An acidic protein surface with small nonpolar patches poses a chemical problem: a binder must cover the greasy parts without stranding charged or polar groups away from water. The target here, a magnesium transporter from Methylophaga (possibly just one domain of it), presents such a surface across a helix and a neighbouring strand.

Target sequence: MIFLIFTEEGLLEAAEEIEQHQASVWINPTLENNTVIENLSKAGCAISVLLDEIDANNEKAVMQALTHVESQTTDTEIYVELS

The starting binder is a nanobody: EVQLVESGGGLVQPGGSLTLSCAASGFTVDTAYMAWYRQAPGKKRELVAGITDNGRRIYMDSVKGRFTISRDNAKNSVYLQMNSLRAEDTAVYYCATWEEDDDDDDDDLFDYLLWGQGTLVTVSS

Folding the sequences together gives this model.
Amino acid sequence: MIFLIFTEEGLLEAAEEIEQHQASVWINPTLENNTVIENLSKAGCAISVLLDEIDANNEKAVMQALTHVESQTTDTEIYVELS
Amino acid sequence: EVQLVESGGGLVQPGGSLTLSCAASGFTVDTAYMAWYRQAPGKKRELVAGITDNGRRIYMDSVKGRFTISRDNAKNSVYLQMNSLRAEDTAVYYCATWEEDDDDDDDDLFDYLLWGQGTLVTVSS
């Protein structure tokens, strides 16, 4: 199970489910040092940081990020935060 | 020519279910990135669900567990099964695909987004 998270609000909303499922999470670079991310990492969740900051309102950028994440995993489902 | 035609929209009560269909022509859905988007009046268009060329499914978080995207390669079609519908799901739903540019440049993998005409879903008592 993979989560693609762009904002702190989206991270907070999904954090419990991410931890419960021991999911992998892909985040915007500005979230890398967020306390929630530190807690998820300590709980055993895999943390990956996107190469570029993604604006959730930019459909092309979101699809490019999804394609990159898809290429890095064998998971069958990816959950995307939208703002 | 490439076309996407949505169908299956309608009026449904909260908690109800609906199946949207997208018939594709001019390309094969089994090797394409296909998606459903929706746009409510006065709101931005948002990604609802997607299916990759490898068959991986992508969902916006708010529809997780309620919506399922699927693909039928024999009918060259993509479907969105919508369950447990809520008033907030009211929108025009669009089938979409990403097309590779004629240049075949790696930096331009997703240069185009082709849309259908849309199908209206109304969730109201």

All structures and binding outcomes here are computed predictions, and none has been measured experimentally. Numbering runs sequentially along each chain rather than by an antibody scheme. Replacements are always in the binder, whose variable loops are CDR1, CDR2 and CDR3. Each candidate is built from, and compared with, the best design so far.

## Candidate 1

D53S+R56G removes opposite charges from CDR2. The starting design has no reliable placement on the target, so the old contacts are unknown. The pair is expected to hurt. Placement stays uncertain, leaving no structural explanation.

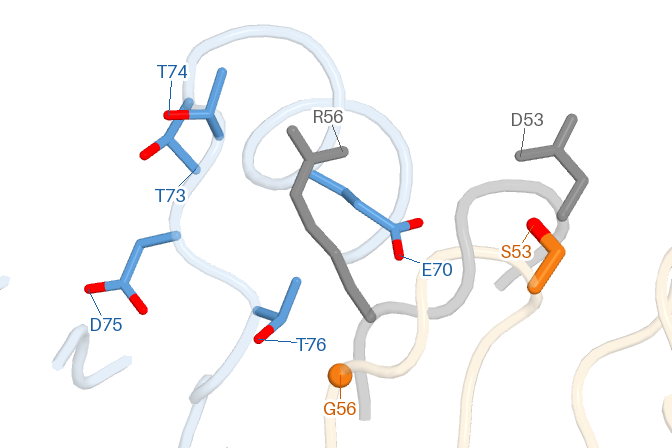
R56G and D53S near target Glu70, Thr73 and Thr76, with old side chains gray, new ones orange and target residues blue. These views use one predicted model apiece and draw its polar contacts as dashes; a bond that most other predictions lack is treated as absent in the text.

## Candidate 2

N54H+R57K+D111I alters CDR2 and makes a CDR3 acid nonpolar, again at positions without known partners. This is expected to hurt, and no dependable pose emerges to show why.

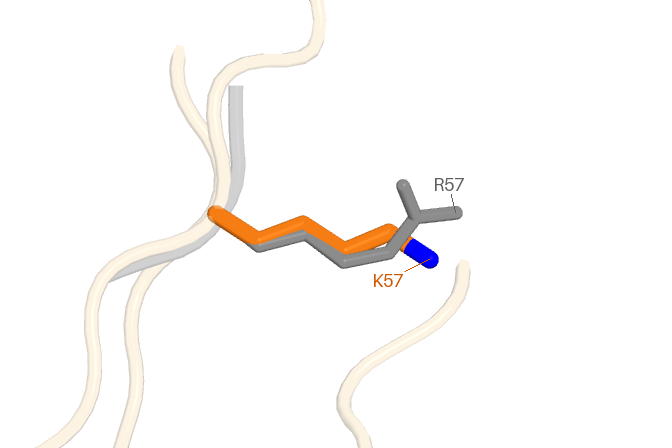
R57K, with the old binder overlaid on the new pose and no target residue near enough to draw.

## Candidate 3

Y59L+W98H shrinks aromatic residues in CDR2 and CDR3 whose contacts are unresolved. The combination is expected to hurt, for reasons the uncertain structure cannot reveal.

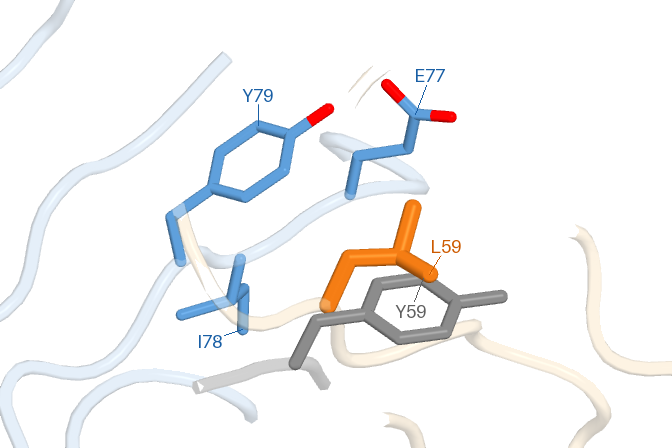
Y59L beside target Glu77, Ile78 and Tyr79.

## Candidate 4

Y33E+R57I adds an acid to CDR1 and removes a base from CDR2; neither old residue has an established partner. Together they are expected to hurt. Extra negative charge may suit an acidic target poorly, but there is no trustworthy pose to check.

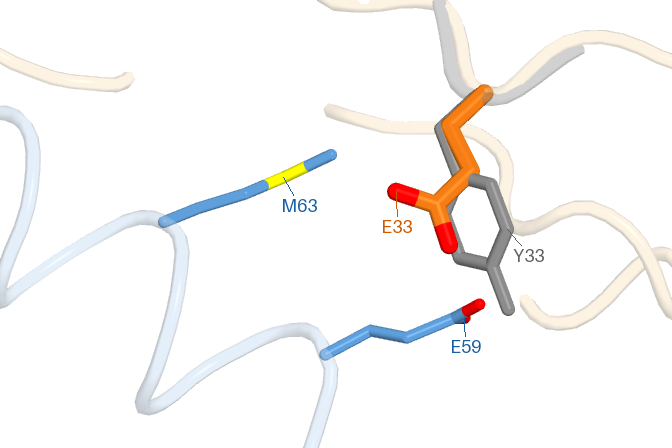
Y33E near target Glu59 and Met63, with the old binder overlaid on the new pose.

## Candidate 5

D53A+R56V+R57L turns charged CDR2 residues, their contacts still unknown, into nonpolar ones. The set is expected to help and is carried forward.

A definite pose now appears. Binder Val56 rests against target Glu70, Thr76 and Ile78. Binder Leu57 lies against target Glu77 and forms backbone hydrogen bonds with target Thr76 and Ile78, as adjacent strands do in a sheet. Binder Ala53 makes no lasting contact. Nonpolar packing plausibly supports the strand pairing, though no single replacement can take the credit.

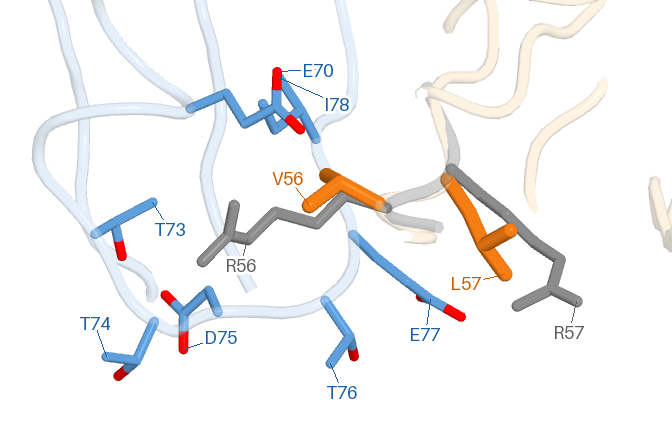
R56V and R57L beside target Glu70, Thr76, Glu77 and Ile78.

## Candidate 6

In Y59L+D108S+F110L, the outgoing Tyr59 pairs its backbone with target Ile78 and Val80 and leans on target Tyr79. Binder Asp108 has a salt bridge to target Lys60 and a hydrogen bond to target Gln64, while binder Phe110 touches target Thr67. Replacing them is expected to hurt. The pose becomes uncertain, perhaps because strand and helix contacts are disturbed together.

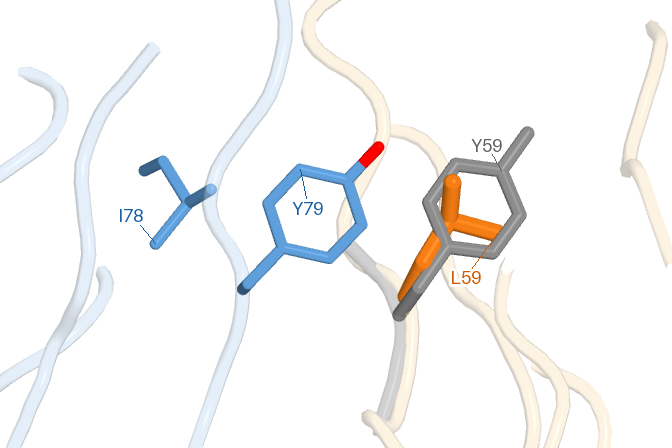
Y59L next to target Ile78 and Tyr79.

## Candidate 7

Y33S+L57T+L109N replaces binder Tyr33, which hydrogen-bonds to target Glu70, the strand-pairing Leu57, and Leu109, which meets target Thr67. This is expected to hurt badly. No reliable placement survives; lost nonpolar surface is one possible cause.

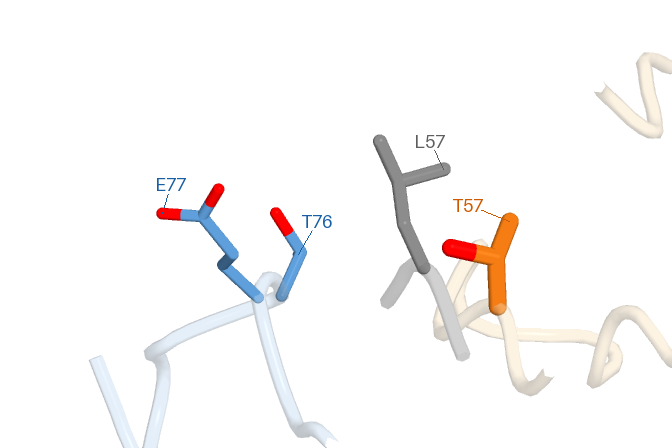
L57T beside target Thr76 and Glu77.

## Candidate 8

Y59M+D107Y removes the ring lying against target Tyr79 and changes an aspartate that only grazes target Gln64. These replacements are expected to hurt, and the pose is unresolved. Flexible methionine may substitute poorly for a flat ring, although the new tyrosine could also be responsible.

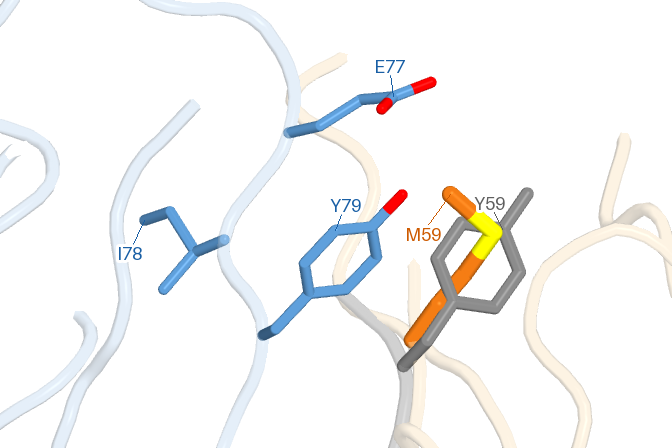
Y59M near target Glu77, Ile78 and Tyr79.

## Candidate 9

V56T+D108P changes the valine against target Glu70, Thr76 and Ile78, and the aspartate linked to target Lys60 and Gln64. Little difference is expected, so the best design so far stays.

Threonine, shaped much like valine, keeps the packing and adds a hydrogen bond to target Glu70. Binder Pro108 has no steady partner, and binder Leu109 leaves target Thr67. Gains and losses may cancel, or these contacts may matter little.

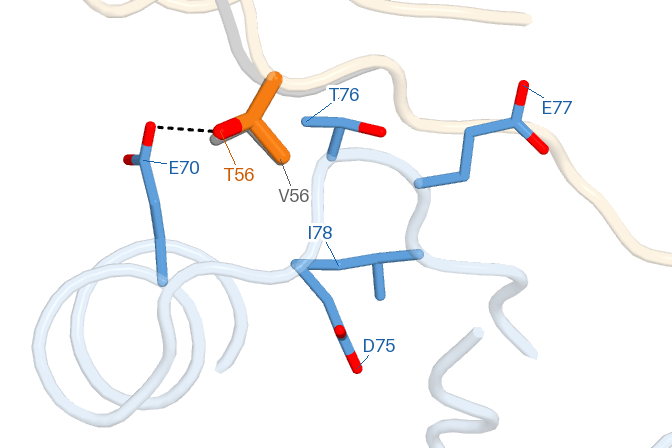
V56T among target Glu70, Thr76 and Ile78.

## Candidate 10

W98L+D108E+D111E shrinks the tryptophan on target Met63 and lengthens aspartates that form salt bridges with target Lys60. The trio is expected to hurt considerably. Placement becomes unreliable even though charge is conserved, and the cause cannot be separated out.

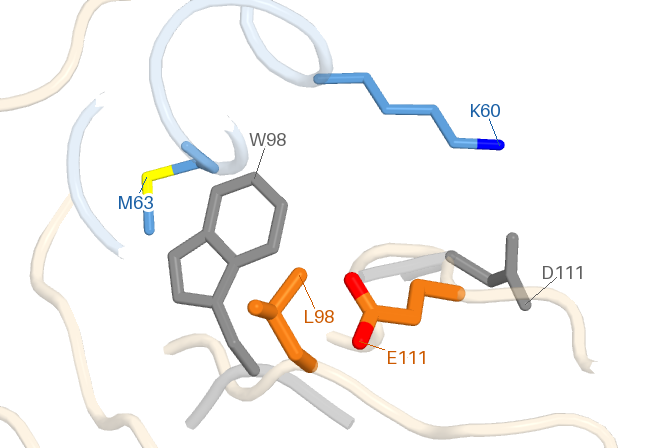
W98L and D111E near target Lys60 and Met63.

## Candidate 11

G55R+L57A+D108E replaces a glycine brushing target Thr76, the leucine paired with the target strand, and the aspartate at target Lys60 and Gln64. It is expected to hurt severely, and no clear pose remains. Glycine allows backbone angles that arginine resists, so CDR2 may be strained, but the other replacements are also suspects.

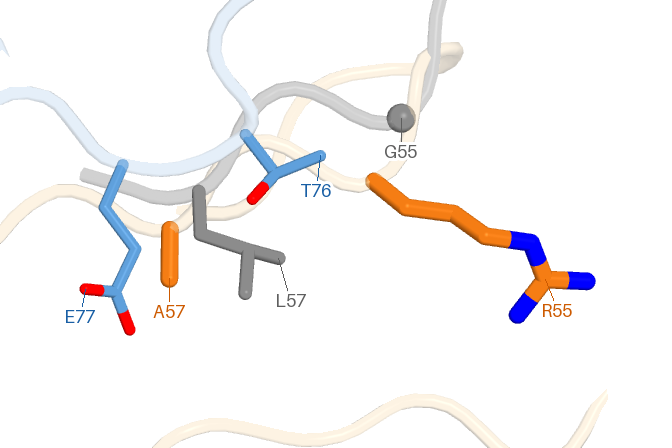
L57A and G55R beside target Thr76 and Glu77.

## Candidate 12

W98L+F110G removes the CDR3 rings touching target Met63 and Thr67. Losing both is expected to hurt. The binder has no settled position, possibly because too little packing remains along the helix.

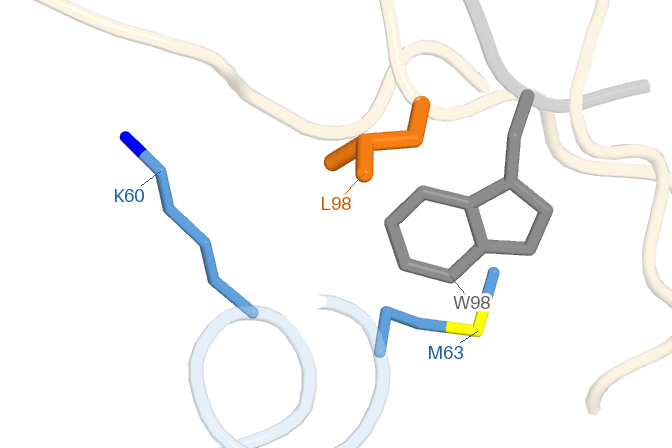
W98L near target Lys60 and Met63.

## Candidate 13

I58V trims a single carbon from the CDR2 side chain resting on target Leu66. That alone is expected to hurt, and the pose becomes doubtful. Valine may be too short to fill this nonpolar space.

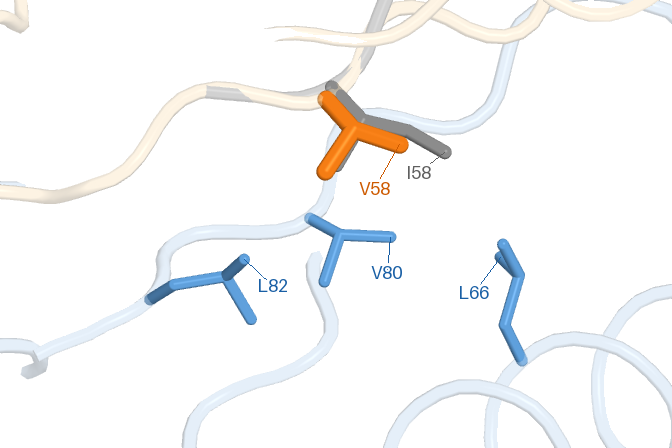
I58V near target Leu66, Val80 and Leu82, with the old binder overlaid on the new pose.

## Candidate 14

Y33L+N54R replaces the tyrosine hydrogen-bonded to target Glu70 and an asparagine that scarcely reaches the same residue. The pair is expected to help greatly, giving a new best design so far.

Binder Leu33 settles on target Met63. Binder Arg54 forms a salt bridge with target Glu70 and hydrogen bonds to the backbone of target Glu70 and Thr73. The likely benefit is better matching, nonpolar with nonpolar and base with acid, though their shares are unknown.

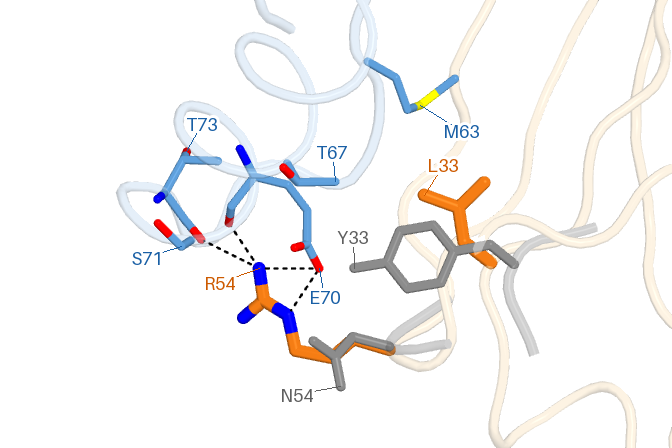
Y33L and N54R near target Met63, Glu70 and Thr73.

## Candidate 15

W98L, now alone, replaces a tryptophan lying against target Glu59 and Met63. It is expected to help substantially and is kept.

Binder Leu98 contacts target Met63 and Gln64. Binder Ala35 and Tyr37 close in on that methionine, and the tyrosine hydrogen-bonds to the backbone of target Glu59. Meanwhile binder Leu47 and Leu57 lose packing with target Leu82 and Glu77, respectively, and binder Thr52 loses its hydrogen bond to target Glu70. The smaller side chain probably lets the helix sit closer. Candidates 10 and 12 included W98L with other replacements and before Y33L+N54R, so either difference could explain the contrast.

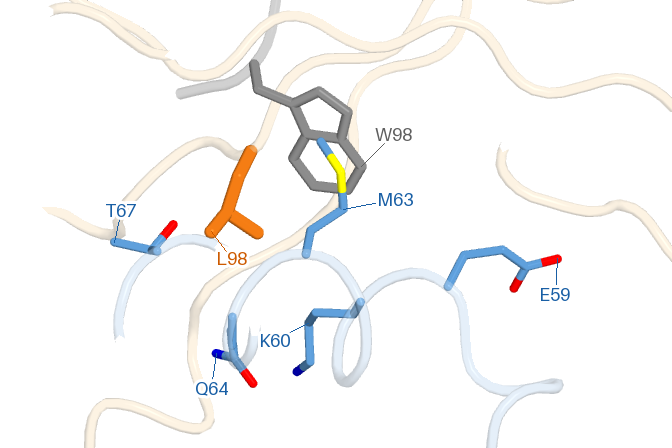
W98L among target Glu59, Met63 and Gln64.

## Candidate 16

R54S removes the arginine engaging target Glu70 and Thr73. The change is expected to be about neutral and is not adopted. Serine still hydrogen-bonds to target Glu70, and binder Met60 gains contact with target Leu82, suggesting the salt bridge is dispensable.

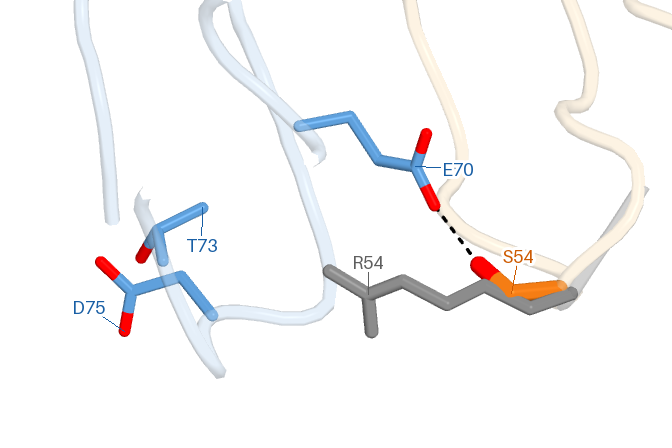
R54S near target Glu70, Thr73 and Asp75.

## Candidate 17

L57R+D111E changes the leucine paired with target Thr76 and Ile78, and an aspartate now hydrogen-bonded to target Gln64 and, through its own backbone, to target Lys60. It is expected neither to help nor to hurt, and is set aside. Those bonds all persist, and binder Met60 again reaches target Leu82. Backbone pairing can apparently accommodate quite different side chains here.

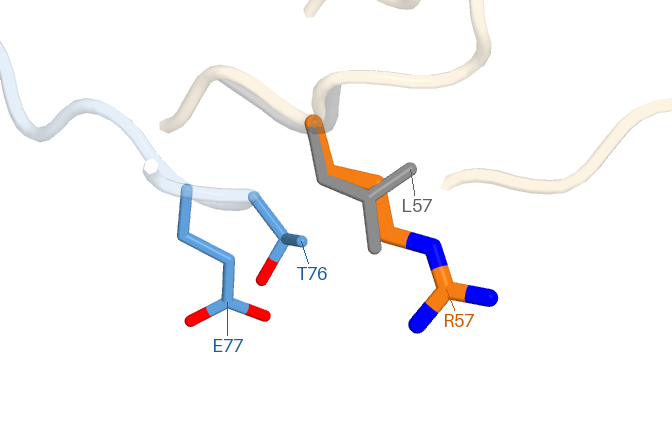
L57R beside target Thr76 and Glu77.

## Candidate 18

D101E+D111E lengthens CDR3 acids: Asp101 has no stable target partner, while Asp111 bonds to target Lys60 and Gln64. This is expected to help, and both are retained. The glutamates show the same contact pattern as the aspartates, so contacts do not explain the gain.

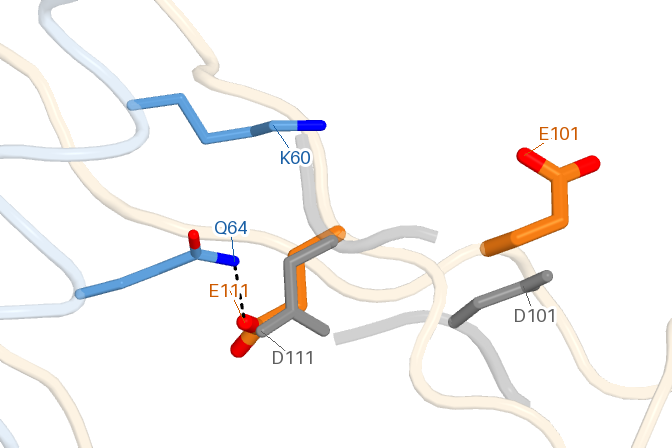
D111E and D101E, with target Lys60 and Gln64.

## Candidate 19

V56G+Y59W+A96M changes the valine against target Glu70, Thr76 and Ile78, the tyrosine on target Tyr79, and a CDR3 alanine just reaching target Met63. The combination is expected to hurt a great deal.

Binder Trp59 preserves the tyrosine's contacts, but binder Gly56 only skims target Glu70 and Thr76. Binder Met96 presses on target Met63 while binder Tyr37 and Leu113 lose it. The tyrosine's bond to target Glu59 also goes, although binder Thr52 regains its bond to target Glu70. A gap in CDR2 and crowding at the helix are both plausible causes.

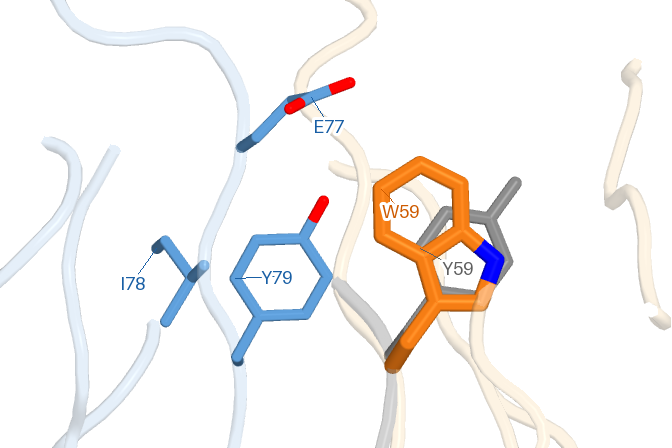
Y59W beside target Glu77, Ile78 and Tyr79.

## What the predictions favor

Candidate 18 is the best overall, predicted to be far better than the start. It carries Y33L+D53A+N54R+R56V+R57L+W98L+D101E+D111E.

Final sequence: EVQLVESGGGLVQPGGSLTLSCAASGFTVDTALMAWYRQAPGKKRELVAGITARGVLIYMDSVKGRFTISRDNAKNSVYLQMNSLRAEDTAVYYCATLEEEDDDDDDDLFEYLLWGQGTLVTVSS

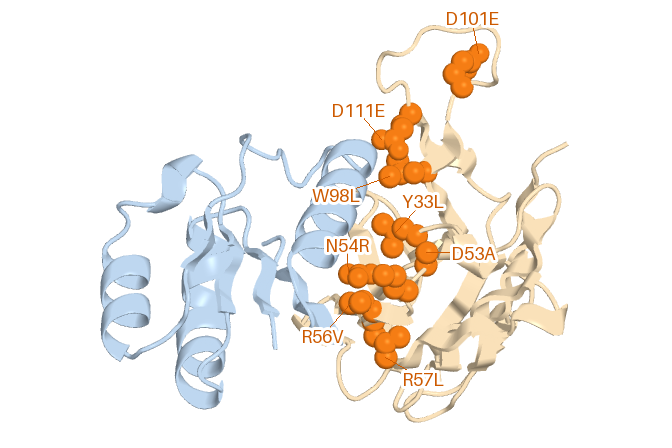
The final complex, with the target pale blue, the binder pale orange and side chains that differ from the start as orange spheres.

Along the target strand, the predictions favor backbone pairing of binder positions 57 and 59 with target Thr76, Ile78 and Val80. The preferred support is a compact branched residue at binder position 56, isoleucine at 58 against target Leu66, and probably tyrosine at 59 against target Tyr79. Binder position 57 appears to accept leucine or arginine.

On the helix, they favor enclosing target Met63 with binder Leu33, Ala35, Tyr37, Leu98 and Leu113, with leucine preferred to tryptophan at 98 in this setting. Polar partners line the edges: arginine or serine at binder position 54 for target Glu70, binder Glu111 for target Lys60 and Gln64, and binder framework Arg45 and Lys64 for target Glu59 and Glu17, respectively.

The predictions argue against shortening binder Ile58. Less certainly, since these replacements came in groups, they also disfavor glycine at binder position 56, bulk at 55 or 96, small residues at 57 and loss of the ring at 59.